# Substitutions in a minibinder against a Bifidobacterium AbiEi domain protein

The target is an AbiEi antitoxin C-terminal domain-containing protein from Bifidobacterium.

Target sequence: MDTSPPLLGSADLPGPMCLNLLASSGALCKLDSANAYSSHDSDTLYGRACIIATLLPSRSVACARTAAWVWLGGAFPDSIDIIAKAHYRTLRYGRKINVFNRFAPSEHTIKVGPITVTTPVRTACDLALNCAPETESKVSEIICMLMQEFHFRSNDCMQIMEDAKHIRNAPQARNYILAIDGGGYEHGNRKDCEDRKNRRDAEYVRGA

Starting binder sequence: MTIEELKKKLKEAIKNDDESAFELFVEAAKKALKEGKYPEFAEVGKLFPPLEEMQARKEEKEAKQ

Predicted complex (target, then binder):
């Protein structure tokens, strides 16, 4: 079945000006000067997974900012973050491939359409482990959105962070994740927040 | 406007080197993409000549001026 969301390029359109006009209108989202994906295709989890599949090396696991985009959408990432054992030097649509040689057990990954991606909880952990000082506010916003959308908190990350304690930035990343829940402190104790989440989860079936 | 009506208007505008051809295509493409109708729309884009031919037409026009 020929149903994969296509990347659109100048070969599919009457020139690069058309691509730029469609992108400025919001109908397309550009990956580079010559390639784009449709905004319609990126509105769903499956569509975003299919888009990432076109950029992802075979047998790799999407992680960190790439996985975050699969889960949340939004601005397309500037690099392709993967868990794999191989190294990749060729750019894909102007993006380098960041390879993380980390252990990713089956409970930290899930298949979404054609790709394997880290779970939302593991994605938050990898984002924190990879975080540079200059991106801390942007990364914390992404982690907060993951927590809200997929109904977890910093404490749910702690077993993963304990298992990662040998990684260079692990102590800082752990504290960074815990500080993000500082905003949730205003909602009272964790039990009150869990009660409201549990009622919404019972009525809500948007897990995909 | 139907796809057949669009194709007819585009063929005439392209034949006449009318700037409106490009604008007409962009507006139709915006609508098709928002509706998830890319495969149906891809054939409409093929009505335009290749970029090299379009560049040659432009250069020929400039040489006559």
């Amino acid at each position: 079945m020929d149903t994969s969301p296509p990347l659109l390029g100048s070969a599919d359109l009457p020139g690069p000006m058309c691509l730029n006009l469609l992108a400025s209108s919001g109908a397309l989202c550009k990956l580079d000067s010559a390639n784009a994906y449709s905004s319609h295709d990126s509105d769903t989890l499956y569509g975003r997974a299919c888009i990432i599949a076109t950029l992802l090396p075979s047998r790799s696991v999407a992680c960190a900012r790439t996985a975050a985009w699969v889960w949340l959408g939004g601005a397309f990432p500037d690099s392709i973050d993967i868990i794999a054992k191989a190294h990749y030097r060729t750019l894909r649509y102007g993006r380098k491939i960041n390879v993380f040689n980390r252990f990713a057990p089956s409970e930290h990954t899930i298949k979404v359409g054609p790709i394997t991606v880290t779970t939302p909880v593991r994605t938050a952990c990898d984002l924190a482990l990879n975080c540079a000082p200059e991106t801390e506010s942007k990364v914390s916003e992404i982690i907060c959105m993951l927590m809200q959308e997929f109904h977890f908190r910093s404490n749910d990350c702690m077993q993963i962070m304990e298992d990662a304690k040998h990684i260079r930035n692990a102590p800082q990343a752990r504290n960074y994740i815990l500080a993000i829940d500082g905003g949730g402190y205003e909602h009272g104790n964790r039990k009150d927040c869990e009660d409201r989440k549990n009622r919404r989860d019972a009525e809500y079936v948007r897990g995909a | 406007m139907t796809i057949e009506e669009l194709k007819k208007k585009l063929k005439e505008a392209i034949k006449n080197d009318d700037e409106s051809a490009f604008e007409l295509f962009v507006e139709a493409a915006k609508k098709a993409l928002k509706e998830g109708k890319y495969p149906e729309f891809a054939e409409v884009g093929k009505l335009f000549p290749p970029l090299e031919e379009m560049q040659a037409r432009k250069e020929e026009k400039e040489a006559k001026q």

All structures and effects described here come from computation, and none has been measured in the laboratory.

## Candidate 1: A29I

A29, in the binder's second helix, rests against target L22. What happens when it becomes isoleucine?

Result: Predicted affinity decreases, and the starting design remains the parent sequence. No reliable binding pose emerges, perhaps because a branched side chain needs more room than this site offers.

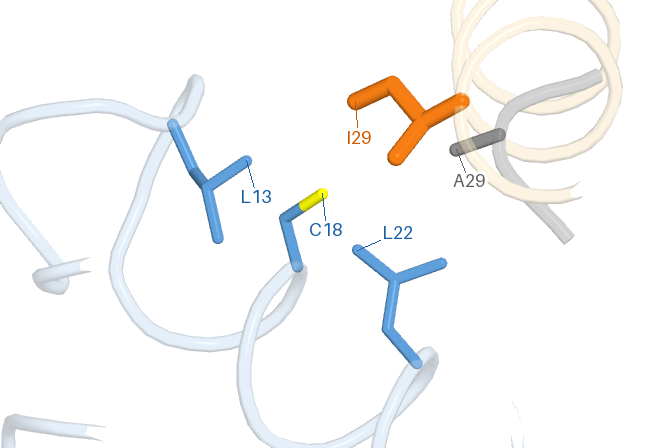
A29I near target L13, C18 and L22, with the old side chain gray, the new one orange and target residues blue. In every panel, a dashed line is a polar contact in that particular model; some don't hold up in repeat predictions, and the text doesn't count them.

## Candidate 2: F25I

Binder F25, also in helix 2, lies against target L13, P14 and C18. How does isoleucine compare?

Result: The substitution is predicted to impair binding and is dropped. The binder cannot be placed with confidence. Isoleucine is still hydrophobic, but probably cannot cover the same surface as the ring.

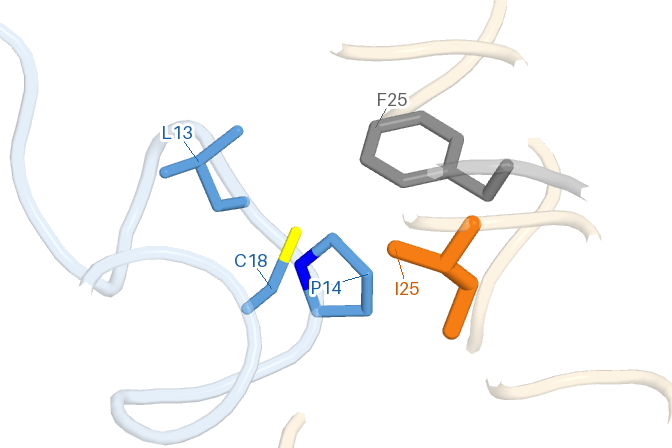
F25I laid onto the parent's pose, with target L13, P14 and C18.

## Candidate 3: F22Y + F25H + L33H + E35L

Along binder helix 2, F22 touches target M17, C18 and L21, while F25 meets L13, P14 and C18. Binder L33 contacts target L22, A27 and L28, and E35 grazes H40. What follows from replacing all four?

Result: The set is disfavored by the calculation and discarded. It yields no dependable pose. Polar groups on a hydrophobic face may be responsible, though no single substitution can be blamed.

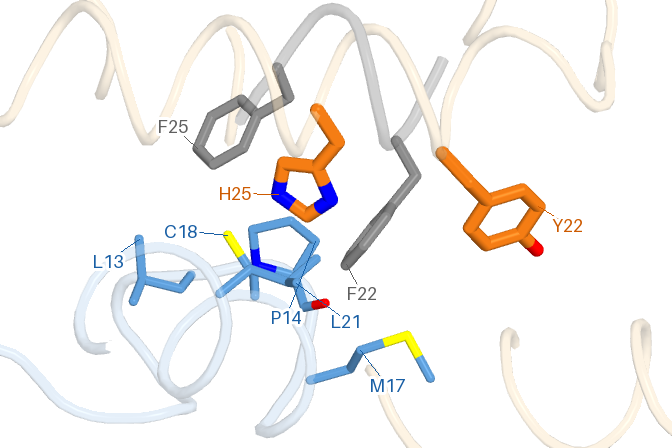
F25H and F22Y overlaid on the parent's pose, with target L13, P14, M17, C18 and L21.

## Candidate 4: V26W

V26 in binder helix 2 sits against target L21. What does tryptophan do here?

Result: It is expected to reduce affinity, so valine stays. The modelled complex is uncertain, but the indole may be too bulky to fit between the two helices.

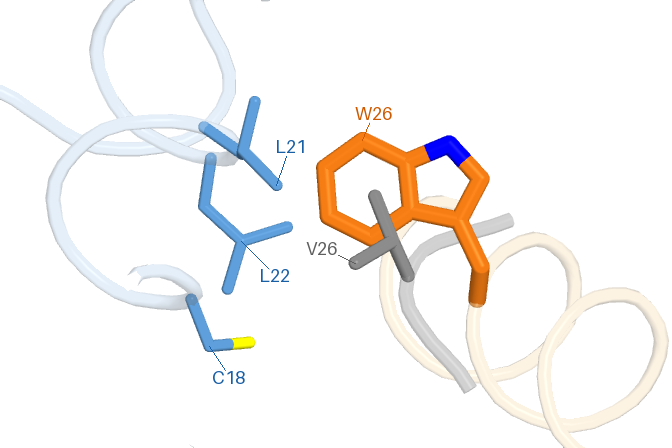
V26W with target C18, L21 and L22.

## Candidate 5: L33I

Binder L33 contacts target L22, A27 and L28. How does its isomer fare?

Result: Isoleucine is computed to be unfavorable and is not kept. No convincing pose is found. Since size is unchanged, shape or the lower helix propensity of isoleucine is the likely cause.

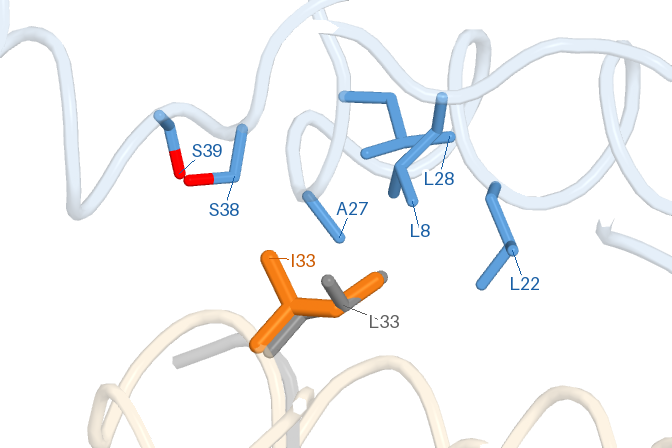
L33I with target L8, L22, A27, L28, S38 and S39.

## Candidate 6: F48Y

F48, in binder helix 3, touches target P14. What is the effect of adding a hydroxyl to its ring?

Result: Predicted affinity increases greatly, and this becomes the parent sequence. The binder shifts, and Y48 spans target P14, M17, C18 and L21. Binder F25 trades target P14 for L21 and L22, binder K30 gains a hydrogen bond to the backbone of target S25, and binder L33 leaves target L22. The gain plausibly reflects this closer fit along the target helix more than any bond made by the hydroxyl.

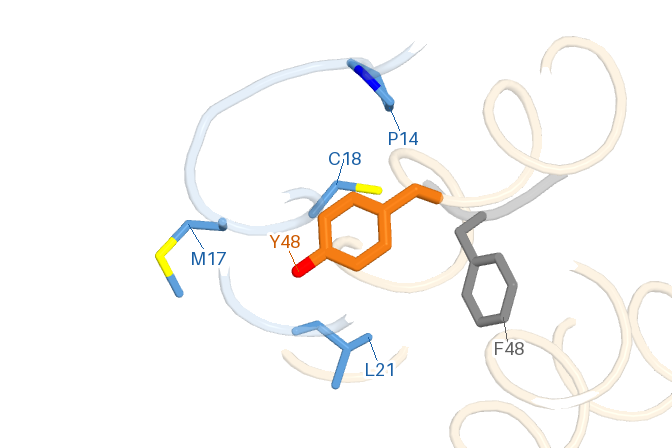
F48Y with target P14, M17, C18 and L21, the old binder laid onto the new pose.

## Candidate 7: F22R + L33Q + F41Y + E52Q

Binder F22 and E52 now just brush target L21 and M17, respectively. Binder L33 meets target A27, L28 and S38, and F41 in helix 3 nestles among target L8, D12, L13 and L22. How do these substitutions act together?

Result: They are predicted to impair binding severely and are rejected. There is no trustworthy pose. Burying polar groups at 33 and 41 is a plausible cost, though neither is tested alone.

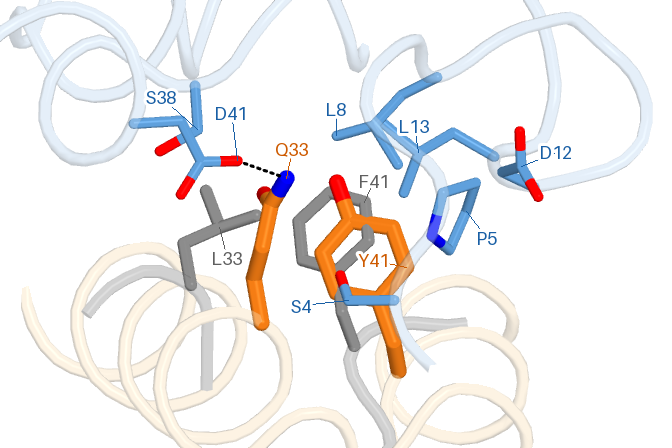
L33Q and F41Y with target S4, P5, L8, D12, L13, S38 and D41.

## Candidate 8: K8E + Y48F + P50D + K64Q

Binder Y48 covers target P14, M17, C18 and L21. Binder K8 in helix 1, and P50 and K64 in helix 3, make no lasting contact. What does changing all four do?

Result: Predicted affinity is essentially unchanged, and the parent sequence stands. F48 keeps target P14, M17 and C18, while the other new residues stay off the interface. The hydroxyl therefore seems dispensable, at least in this combination.

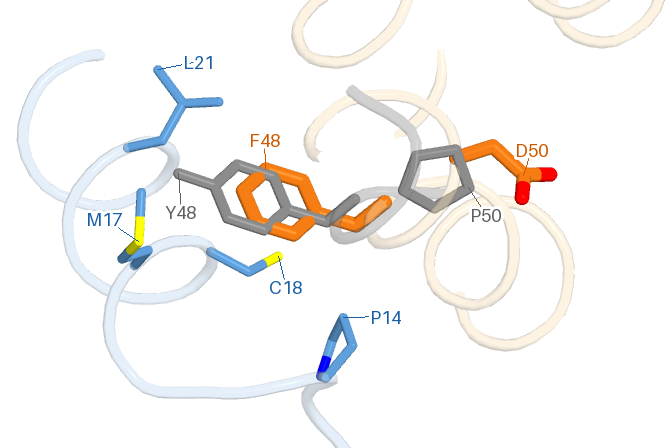
Y48F and P50D with target P14, M17, C18 and L21.

## Candidate 9: A42R

A42 in binder helix 3 skims target loop residues A11 and D12. How does arginine perform there?

Result: The calculation finds little difference, so alanine stays. R42 lies against target D12 and forms a salt bridge with it. The cost of desolvating the charges and ordering a long side chain may offset their attraction.

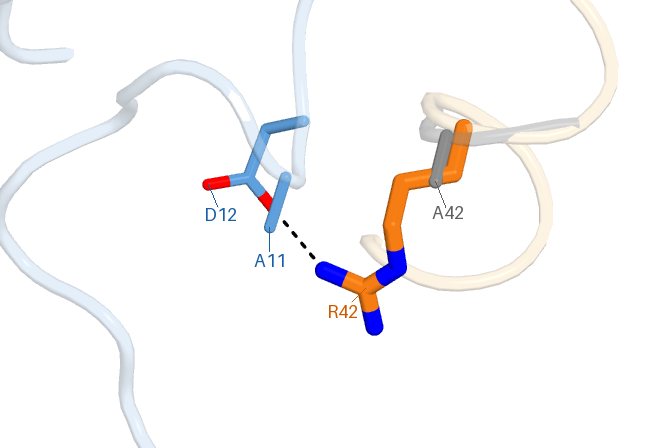
A42R with target A11 and D12.

## Candidate 10: A42W

What if the same binder alanine, in light contact with target A11 and D12, becomes tryptophan?

Result: This is expected to reduce affinity and is dropped. W42 presses on target D12, which loses its contact with binder F41. Binder L33 also loses target S38, while binder Y38 gains target S4. A large nonpolar ring is probably a poor partner for aspartate.

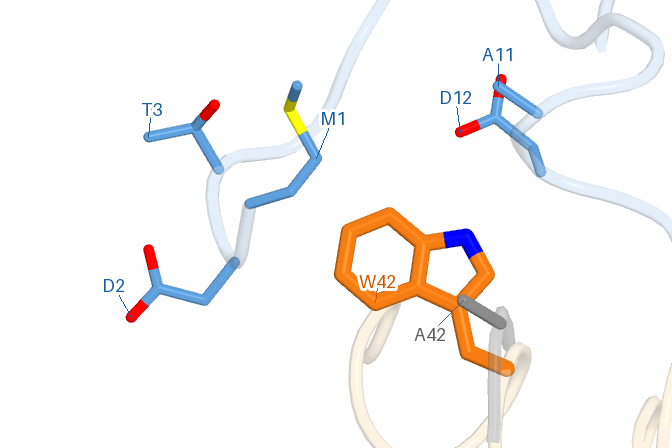
A42W with target M1, D2, T3, A11 and D12.

## Candidate 11: F22L + A29Y + F41Y + A42H

Binder A29 faces target L22, and binder F41 contacts target L8, D12, L13 and L22. Binder F22 only grazes target L21, as A42 does A11 and D12. What comes of this combination?

Result: It is strongly disfavored by the calculation and set aside, with no credible pose. Crowding at 29 would agree with A29I, but the other substitutions may contribute.

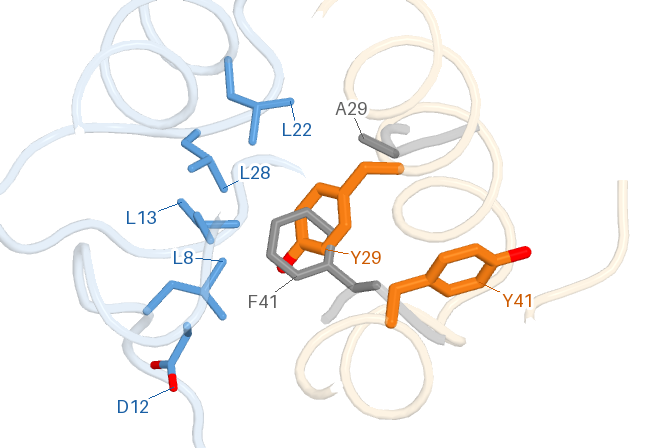
F41Y and A29Y with target L8, D12, L13, L22 and L28.

## Candidate 12: K34R

K34 in binder helix 2 leans on target H40 and makes a backbone hydrogen bond to it. Does the choice of basic residue matter?

Result: Predicted affinity decreases, and lysine is retained. R34 preserves the hydrogen bond but loses the packing, suggesting that the lysine chain fits the histidine ring better.

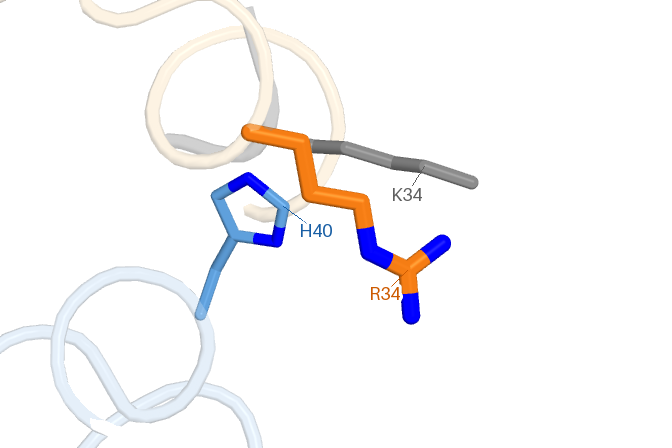
K34R with target H40.

## Candidate 13: F41A

Binder F41 sits among target L8, D12, L13 and L22. What happens when it is trimmed to alanine?

Result: The substitution is computed to be highly unfavorable and is rejected. The binder has no well-defined placement, probably because a methyl group leaves this leucine-lined site unfilled.

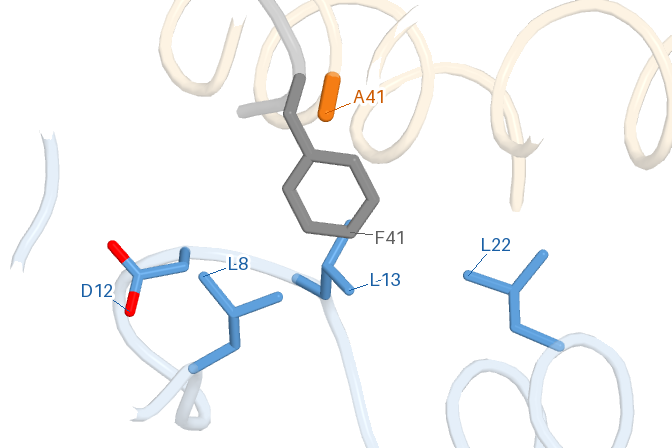
F41A with target L8, D12, L13 and L22.

## Candidate 14: F41L

How does leucine compare with binder F41 against target L8, D12, L13 and L22?

Result: Predicted binding is about the same, and the parent sequence keeps F41. L41 contacts only target L8 and L13. Taken with F41A, this suggests that hydrophobic bulk matters here more than aromaticity.

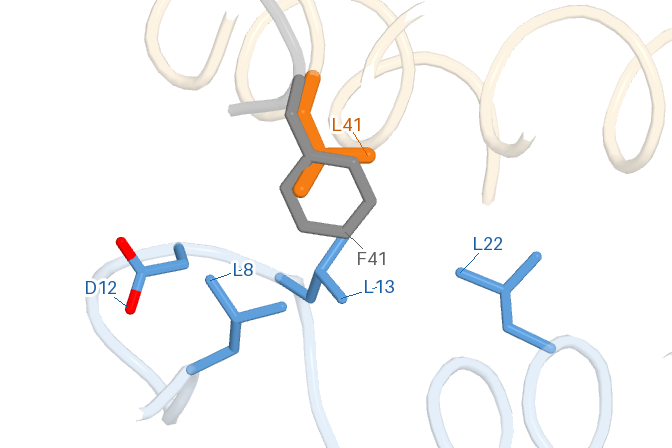
F41L with target L8, D12, L13 and L22.

## Candidate 15: K30I + K34F + Y38F + G45V

Binder K30 touches target S25 and A27, hydrogen bonding to the former, and binder K34 engages target H40. In binder helix 3, Y38 rests on target P6 and L8 and hydrogen bonds to D41, while G45 skims P14. What do more hydrophobic residues do?

Result: Predicted affinity falls sharply, and the set is discarded. In a shifted pose, I30 meets target L22 and S25, F34 meets G26 and A27, F38 meets L8 and L13, and V45 meets L13. The hydrogen bonds to target S25, H40 and D41 are gone, which may explain the loss without singling out one substitution.

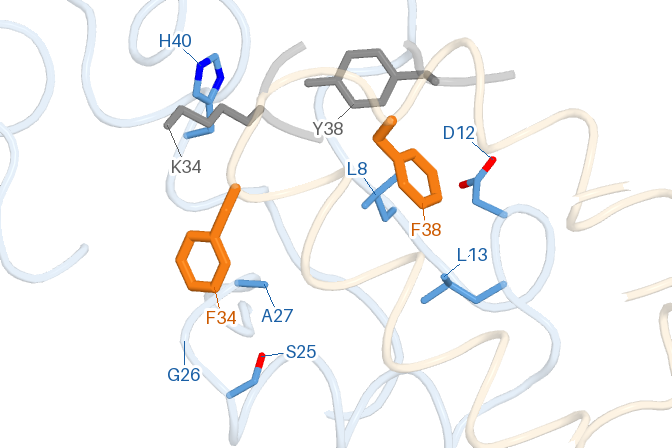
Y38F and K34F with target L8, D12, L13, S25, G26, A27 and H40.

## Candidate 16: Y38K

Binder Y38 lies on target P6 and L8 and hydrogen bonds to target D41. What does a positive charge bring?

Result: Lysine is predicted to impair binding, so tyrosine stays. K38 still touches target P6 and L8 and forms a salt bridge with D41, but the binder moves. Its F22 gains target M17, C18 and L21, while its F25 loses L21 and L22 and its V26 loses L21. The new contacts apparently do not repay the disturbed packing.

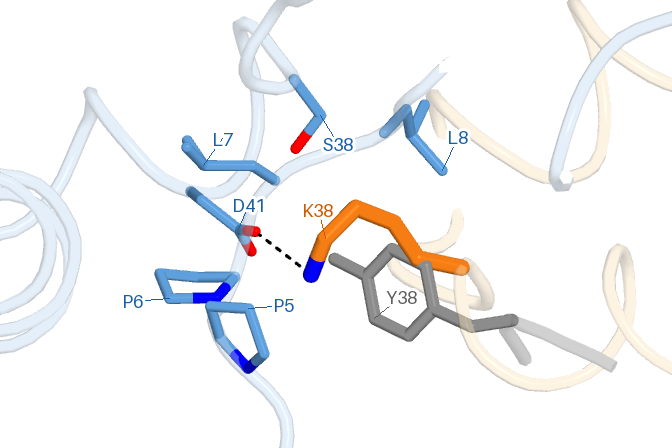
Y38K with target P5, P6, L7, L8, S38 and D41.

## Candidate 17: G45A

G45, within binder helix 3, makes only glancing contact with target P14. What does adding a methyl group do?

Result: It is expected to enhance affinity, and G45A joins the parent sequence. A45 merely brushes target D12 and P14, and the small contact changes elsewhere do not explain the gain. Alanine may stabilize the helix relative to flexible glycine.

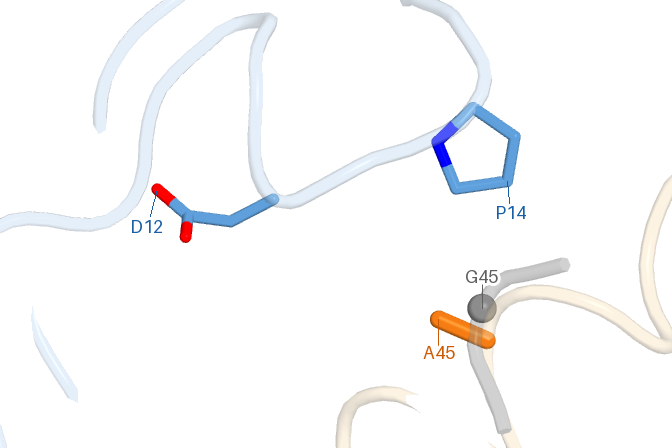
G45A with target D12 and P14.

## Candidate 18: A42R + Y48F + P49T + K61R

In binder helix 3, Y48 covers target P14, M17, C18 and L21, and P49 touches target P14. Binder A42 and K61 have no persistent contact in this parent. How does the combination fare?

Result: It is predicted to improve binding and is adopted. R42 forms a salt bridge with target D12, F48 retains the tyrosine's contacts, and T49 only grazes target P14. Removing proline may ease strain in the helix, and the salt bridge may help, although A42R alone was neutral earlier. The contributions cannot be separated.

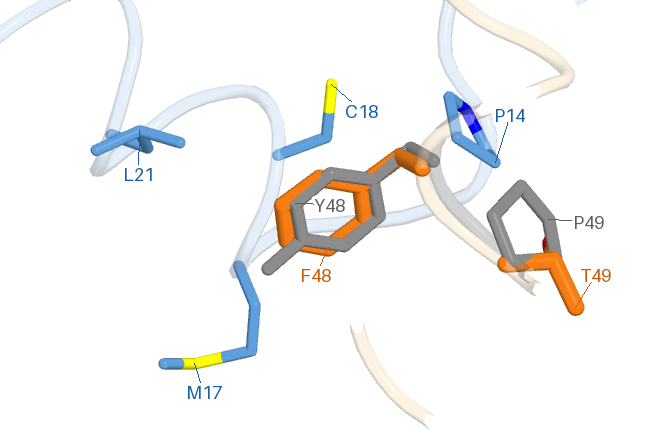
Y48F and P49T with target P14, M17, C18 and L21.

## The resulting design: A42R + G45A + P49T + K61R

Candidate 18 is the best design, strongly favored over the start by the calculation and with a confidently predicted interface. Position 48 is phenylalanine again, yet keeps the broader contacts first seen with tyrosine.

Final binder sequence: MTIEELKKKLKEAIKNDDESAFELFVEAAKKALKEGKYPEFREVAKLFTPLEEMQARKEEREAKQ

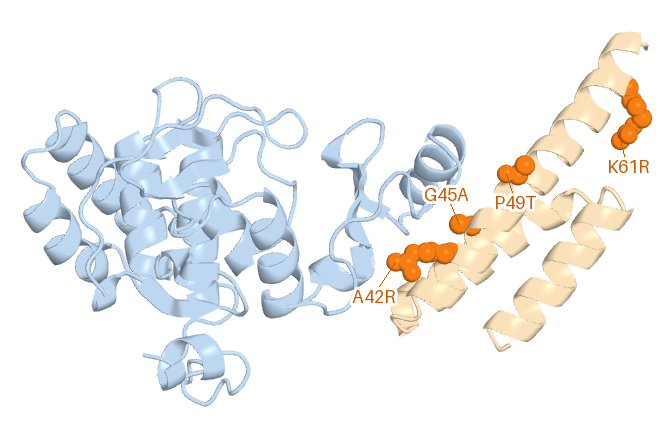
The whole final complex, with the target pale blue, the binder pale orange and side chains that differ from the start as orange spheres.

## What this target wants from a binder

The predictions favor a closely fitted hydrophobic face on binder helices 2 and 3. An aromatic ring at 48 covers target P14, M17, C18 and L21. Binder F25, a modest V26 and a small A29 line the target helix around L21 and L22, and binder L33 meets target A27 and L28. Position 41 needs hydrophobic bulk, phenylalanine or leucine, against target L8 and L13.

Around this face, the predictions favor keeping binder K30, K34 and Y38, which combine packing with hydrogen bonds to target S25, H40 and D41, respectively. Alanine is preferred to glycine at 45. Arginine at 42 is accepted opposite target D12, though a new salt bridge alone brings no predicted gain.

The calculations argue against extra bulk at 26 or 29, isoleucine at 25 or 33, arginine at 34, lysine at 38, alanine at 41 and tryptophan at 42. They also disfavor the combinations that make the hydrophobic face more polar or its hydrogen-bonding edge more hydrophobic.